Student: The target is the RNA-polymerase II-associated protein 3-like C-terminal domain-containing protein from Peronosporaceae. What chemical problem does its site pose?

Tutor: It mixes greasy helical side chains with charged residues and loops, so a binder must cover hydrophobic surface without stranding polar groups. Every structure and binding effect here comes from a computer prediction, not a measurement.

Student: The target sequence is MRGDSGQQKRLLGLRADYLRMIDPHNVGTIFKTAIESDVLCEIFHVFRHALLSPVASGTSEGEGDVTFVREFASELTKVPRFNMTVMFLSASEKEDMAWVIEHLRLLKDGDEVETRAVADLKKLYELP

Our first template is this nanobody, numbered sequentially like the target: EVQLVESGGGLVQAGGSLRLSCVASGITITNRLMAWYRQPPGNERDWVATIRRSSTLYADSVKGRFTVSRDNAKNTLYLQMNSLEPEDTATYYCWDYKTNIWGQGTLVTVSS

Predicted starting complex, target first:
Amino acid sequence: MRGDSGQQKRLLGLRADYLRMIDPHNVGTIFKTAIESDVLCEIFHVFRHALLSPVASGTSEGEGDVTFVREFASELTKVPRFNMTVMFLSASEKEDMAWVIEHLRLLKDGDEVETRAVADLKKLYELP
Amino acid sequence: EVQLVESGGGLVQAGGSLRLSCVASGITITNRLMAWYRQPPGNERDWVATIRRSSTLYADSVKGRFTVSRDNAKNTLYLQMNSLEPEDTATYYCWDYKTNIWGQGTLVTVSS
Repeated sequence: MRGDSGQQKRLLGLRADYLRMIDPHNVGTIFKTAIESDVLCEIFHVFRHALLSPVASGTSEGEGDVTFVREFASELTKVPRFNMTVMFLSASEKEDMAWVIEHLRLLKDGDEVETRAVADLKKLYELP
Repeated sequence: EVQLVESGGGLVQAGGSLRLSCVASGITITNRLMAWYRQPPGNERDWVATIRRSSTLYADSVKGRFTVSRDNAKNTLYLQMNSLEPEDTATYYCWDYKTNIWGQGTLVTVSS
């Protein structure tokens, strides 16, 4: 147990604001050689708790964030050595990824293109 | 004005059952993505269950014991909690994704 919970919410919000400034199509440039497992897990922690979950969110713009998260998650799978990074993650390290991808599936239900994209993500992130 | 009001919390023995209700006003809950969260004493708020349309998701810690459902005619979301354990002791909150509105919470205490 660490830190002030209000400070943790502020830091999470700042990280979300930073991530929102990234065009998902630039992810390959940012991670041109690889993505470290702890960075990947932290990105999904922010996706879950700041962009898709209300606990840390101060914004109401869910649809823009849903599309952003799905596109970002898709572009991450194209980073070199991505499959190696995911292959060595434990179930506990994948908890945020699993939560995000299952909630994307619910949120995109009814959109055939997006539903297929999310199903592909589930496979690429090696989720059960 | 949008409001979510939880009820049904209380003291229950381990192994017992309890059903929580969340009555919504100002929105129609039909087909919406809504969730239950809980906050154990001295801890952060944890996700419990989500429902959208007819699809549901559960946290691993409650899967098989808890069931989320809704009654559209009563505009009410439910959480049926069976086989309760002391670790389920928490304030339970109802949440609506689209409005980002929370209820006030209802306290569940599970005694051993």

How does mutating the binder's R to D at position 52, in CDR2, compare with the template?

Tutor: It is predicted to fall far short. R52 lies against target L106 and hydrogen-bonds to its backbone, whereas the mutant has no reliable pose. Aspartate probably lacks the reach and the hydrogen-bond donor.

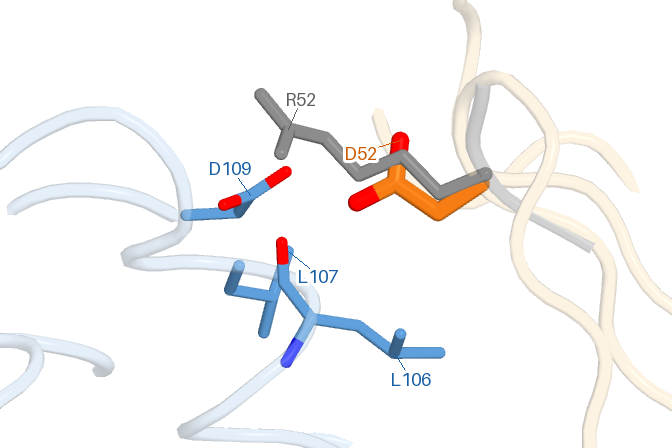
R to D at position 52 near target L106, L107 and D109, overlaid on the template's pose, with the old side chain gray, the new orange and the target blue. Dashes in these pictures mark polar contacts in a single prediction; the text follows the consensus of the predictions, so the two can differ.

Student: Does L to H at position 57 reduce affinity?

Tutor: Yes, sharply in the prediction, with no dependable placement. This CDR2 leucine rests on target E102, H103 and L106, a helical patch that may suit it better than a polar ring.

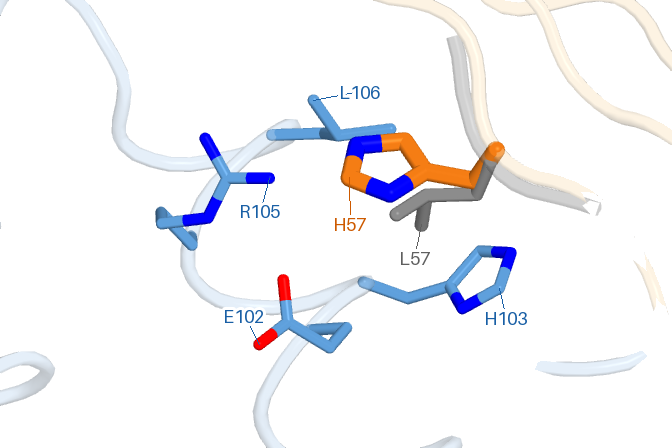
L to H at position 57, overlaid near target E102, H103 and L106.

Student: Is binding gained or reduced with S to V at 55, L to F at 57 and Y to P at 97?

Tutor: Greatly reduced, as modelled. Binder S55 only grazes target L106, but L57 covers the helix and Y97, in CDR3, contacts target L52, G62 and L107. With no trustworthy pose, blame cannot be divided.

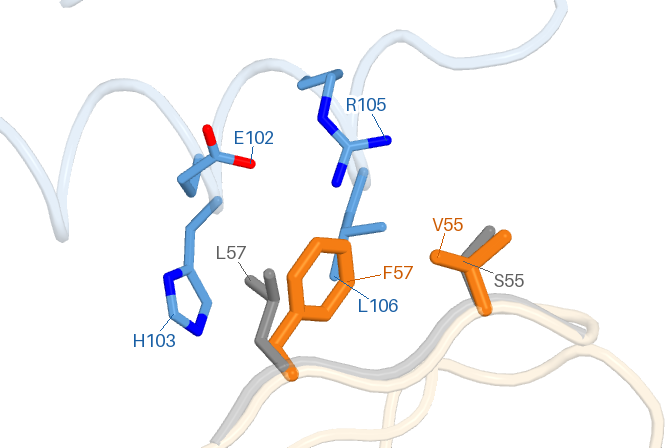
L to F at 57 and S to V at 55, overlaid near target H103 and L106.

Student: What is the net effect of R to K at position 52?

Tutor: A predicted gain, making this the template. Lysine keeps both interactions with target L106. Binder L33 now touches L106, and binder W102 bonds to the backbone of target V55. However, binder R53 loses its backbone bond to target D109, and Y97 stops packing against target G62. This trade does not clearly explain the gain.

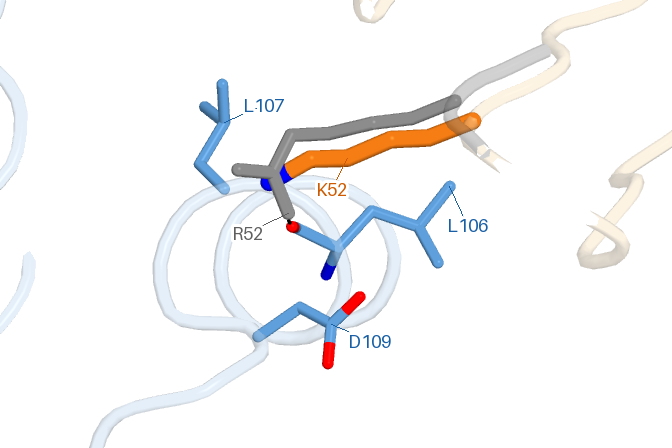
R to K at position 52, near target L106, L107 and D109.

Student: Does T to N at position 50 give better affinity?

Tutor: No, far poorer predicted affinity, and an uncertain pose. T50, in CDR2, both touches and hydrogen-bonds to target H103. Asparagine is polar too, but perhaps the wrong shape.

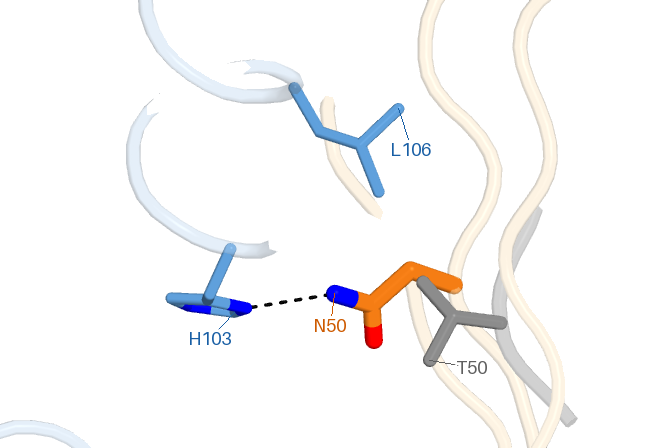
T to N at position 50, near target H103 and L106.

Student: Does Y to R at position 97 improve complementarity?

Tutor: Yes, computed binding improves, and we carry it forward. Tyrosine bonds to the backbone of target G62 and leans on V66 and L107. Arginine instead lies along target L52 and bonds to its backbone, plausibly suiting a residue with both greasy and polar parts. Binder S55 also settles against target L106.

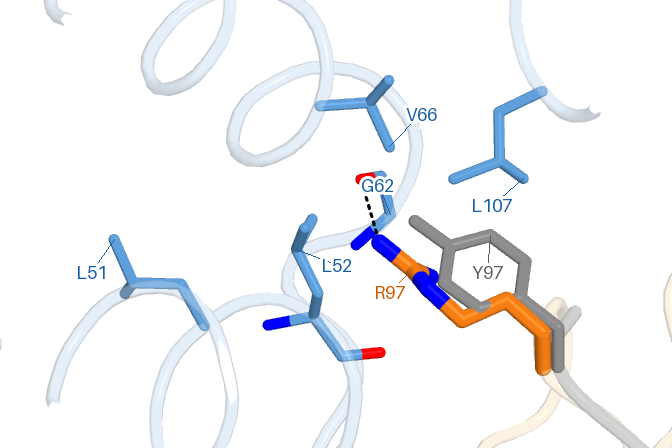
Y to R at position 97, near target L52, G62, V66 and L107.

Student: How do S to R at 55, L to T at 57 and R to Y at 97 compare with this template?

Tutor: Together they are predicted to fall far below it, without a credible pose. They alter the binder's hold on target L106 and L52 at once, so no single cause stands out.

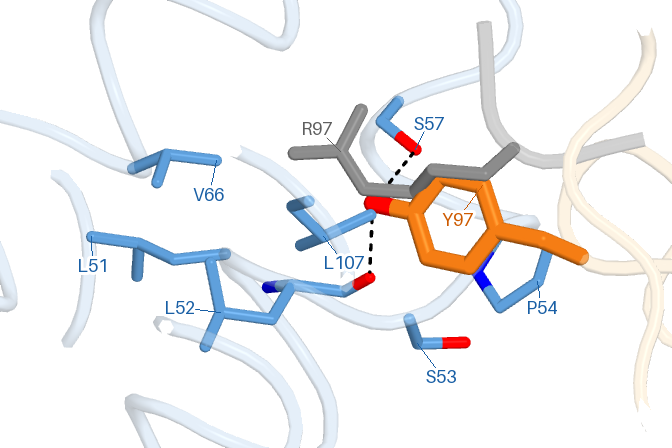
R to Y at position 97, near target L52, V66 and L107.

Student: Do N to D at 31, M to L at 34 and K to R at 52 reduce affinity?

Tutor: No, they raise predicted affinity and become the template. Positions 31 and 34, in CDR1, make no lasting target contact before or after. Binder R52 now bonds to the backbones of target L106 and L107, and binder R53 regains its backbone bond to target D109 and packs there, though binder L33 leaves L106. Since lysine wins earlier, arginine alone cannot be credited.

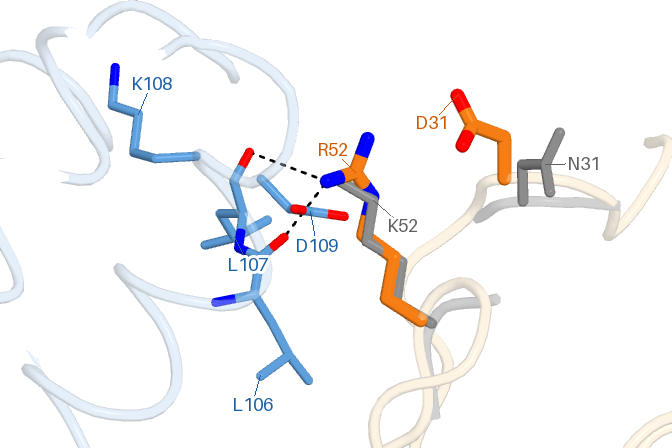
K to R at 52 and N to D at 31, with target L106 through D109.

Student: Is binding gained or reduced with I to V at 51, S to N at 55 and W to H at 95?

Tutor: Heavily reduced in the model, which cannot place the mutant firmly. Binder I51 skims target L106, S55 presses on it, and W95, in CDR3, covers target S53. Any of these changes could be responsible.

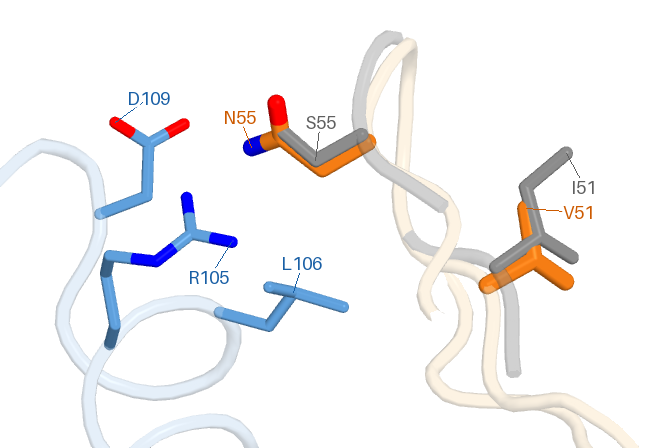
S to N at 55 and I to V at 51, overlaid near target R105, L106 and D109.

Student: What is the net effect of T to K at 50, R to K at 52 and L to I at 57?

Tutor: A large predicted loss, with no settled pose. Lysine at 52 helps an earlier template, so I suspect the other two mutations, both facing target H103.

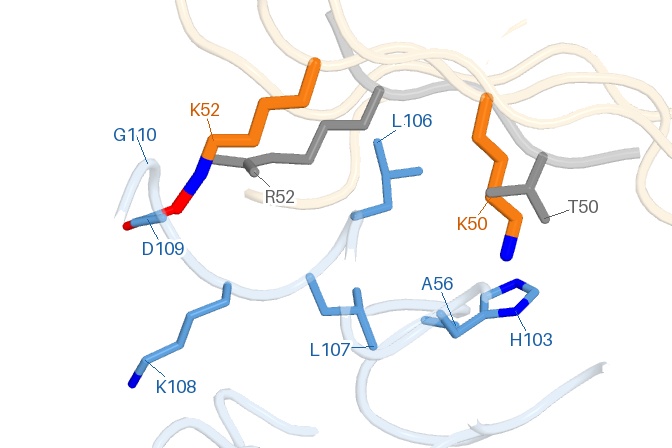
R to K at 52 and T to K at 50, near target H103, L106 and L107.

Student: Do T to E at 50, R to Q at 52 and L to I at 57 give better affinity?

Tutor: No, much poorer computed affinity and a doubtful pose. The binder's bonds to target H103, L106 and L107 are all at risk, and isoleucine's share remains unknown.

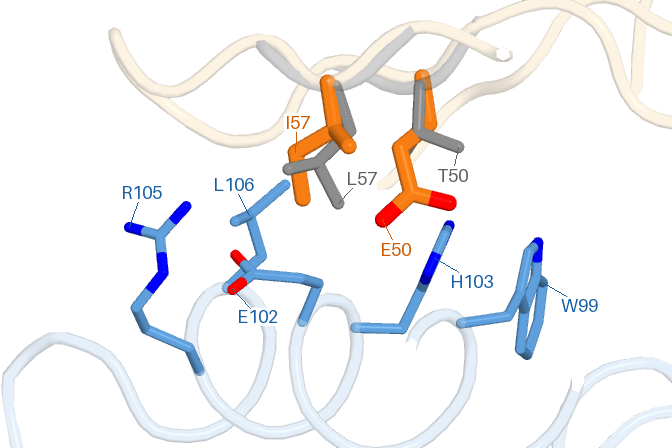
L to I at 57 and T to E at 50, overlaid near target E102, H103 and L106.

Student: Does W to M at position 95 improve complementarity?

Tutor: No, predicted binding worsens greatly, and the pose becomes unreliable. Tryptophan's broad ring rests on target S53, and flexible methionine may fail to support that loop or the binder's own CDR3.

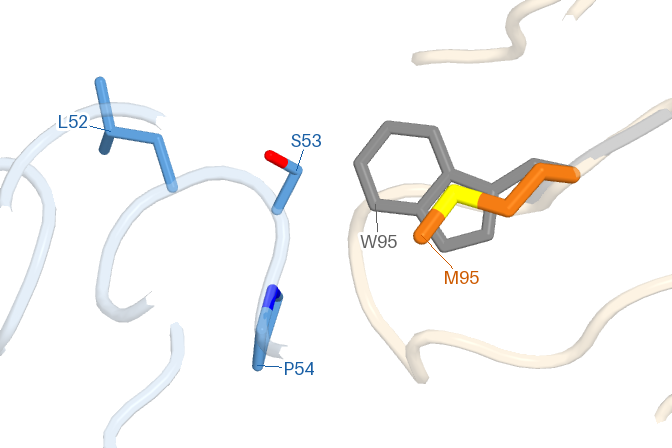
W to M at position 95, overlaid near target L52, S53 and P54.

Student: How does N to R at position 100 compare?

Tutor: It is predicted to fall short. This CDR3 asparagine touches target P54 and bonds to its backbone. Arginine bonds instead to the backbones of target L51 and S53, while binder W95 and W102 meet P54. These new contacts apparently do not replace the shorter side chain's fit.

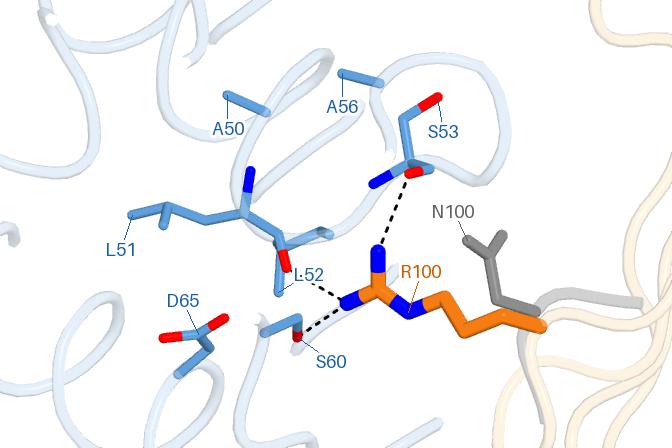
N to R at position 100, near target L51, L52 and S53.

Student: Do L to P at 33, S to R at 55 and L to H at 57 reduce affinity?

Tutor: Yes, severely as modelled, leaving no convincing pose. Binder L33 covers target L107, while the other two cover L106. Histidine at 57 is damaging alone earlier, so it may suffice here.

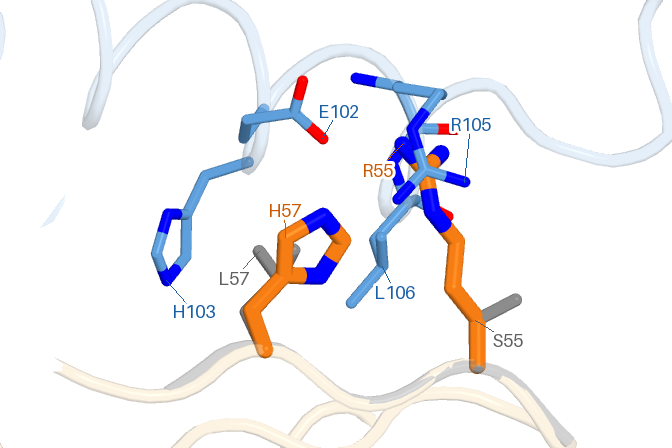
L to H at 57 and S to R at 55, overlaid near target E102, H103 and L106.

Student: Is binding gained or reduced with R to Y at 52, S to D at 55 and R to S at 97?

Tutor: Much reduced by prediction, with the placement unresolved. Both arginines that bond to target backbone are gone, and a charge replaces the serine beside target L106. Their effects cannot be separated.

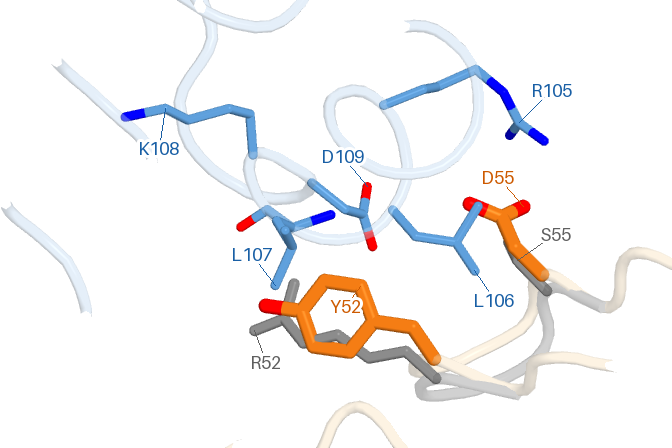
R to Y at 52 and S to D at 55, overlaid near target L106, L107 and D109.

Student: What is the net effect of D to N at position 31?

Tutor: Essentially none is predicted, so the template stays. Neither residue steadily touches the target. Binder R52 loses its bond to target L107 and R53 its packing on D109, suggesting that those extras, like the aspartate, matter little.

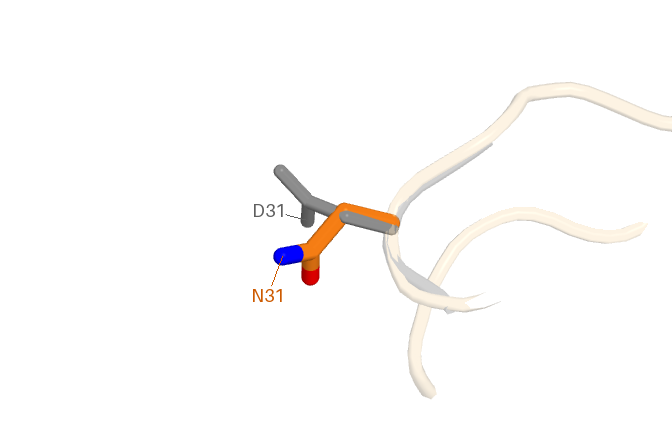
D to N at position 31, with no target residue close enough to draw.

Student: Does R to Y at position 97 give better affinity?

Tutor: No, poorer predicted affinity. Tyrosine keeps contact with target L52 and L107 and adds V66, but loses the bond to L52's backbone. That supports the inference that this bond is valuable.

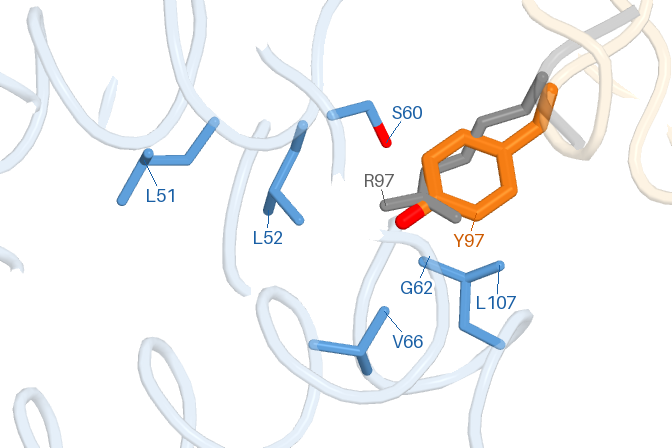
R to Y at position 97, near target L52, V66 and L107.

Student: Which design is best overall?

Tutor: The template carrying N to D at 31, M to L at 34 and Y to R at 97. Its modelled interface is confident, and its predicted binding far exceeds the starting design's: EVQLVESGGGLVQAGGSLRLSCVASGITITDRLLAWYRQPPGNERDWVATIRRSSTLYADSVKGRFTVSRDNAKNTLYLQMNSLEPEDTATYYCWDRKTNIWGQGTLVTVSS

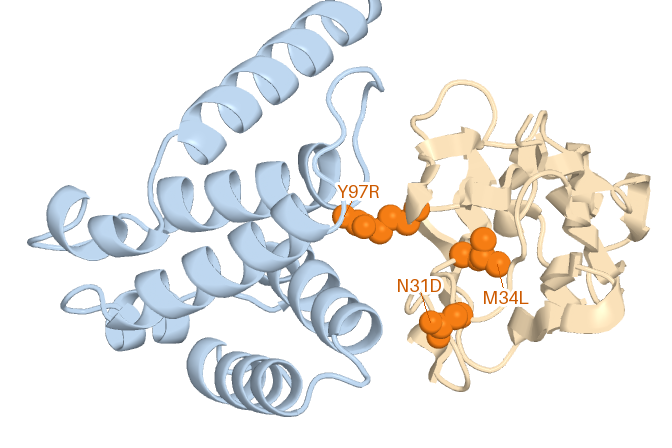
The final complex, target pale blue and binder pale orange, with side chains changed from the start as orange spheres.

Student: What does this target want from a binder?

Tutor: Along its helix, the predictions favor compact T50 against target H103, hydrophobic L57 over H103 and L106, and a long, positive hydrogen-bond donor, arginine or lysine, at 52. Binder L33, W47 and S55 add packing, and R53 forms a salt bridge with target D109, though none is tested alone.

At the neighboring stretch, they favor the binder's aromatic W95 on target S53, short polar N100 on target P54, and R97 reaching the backbone of target L52. They argue against aspartate at 52, histidine at 57, asparagine at 50, methionine at 95, tyrosine at 97 and arginine at 100. Changing several contact residues at once is consistently unfavorable in these predictions.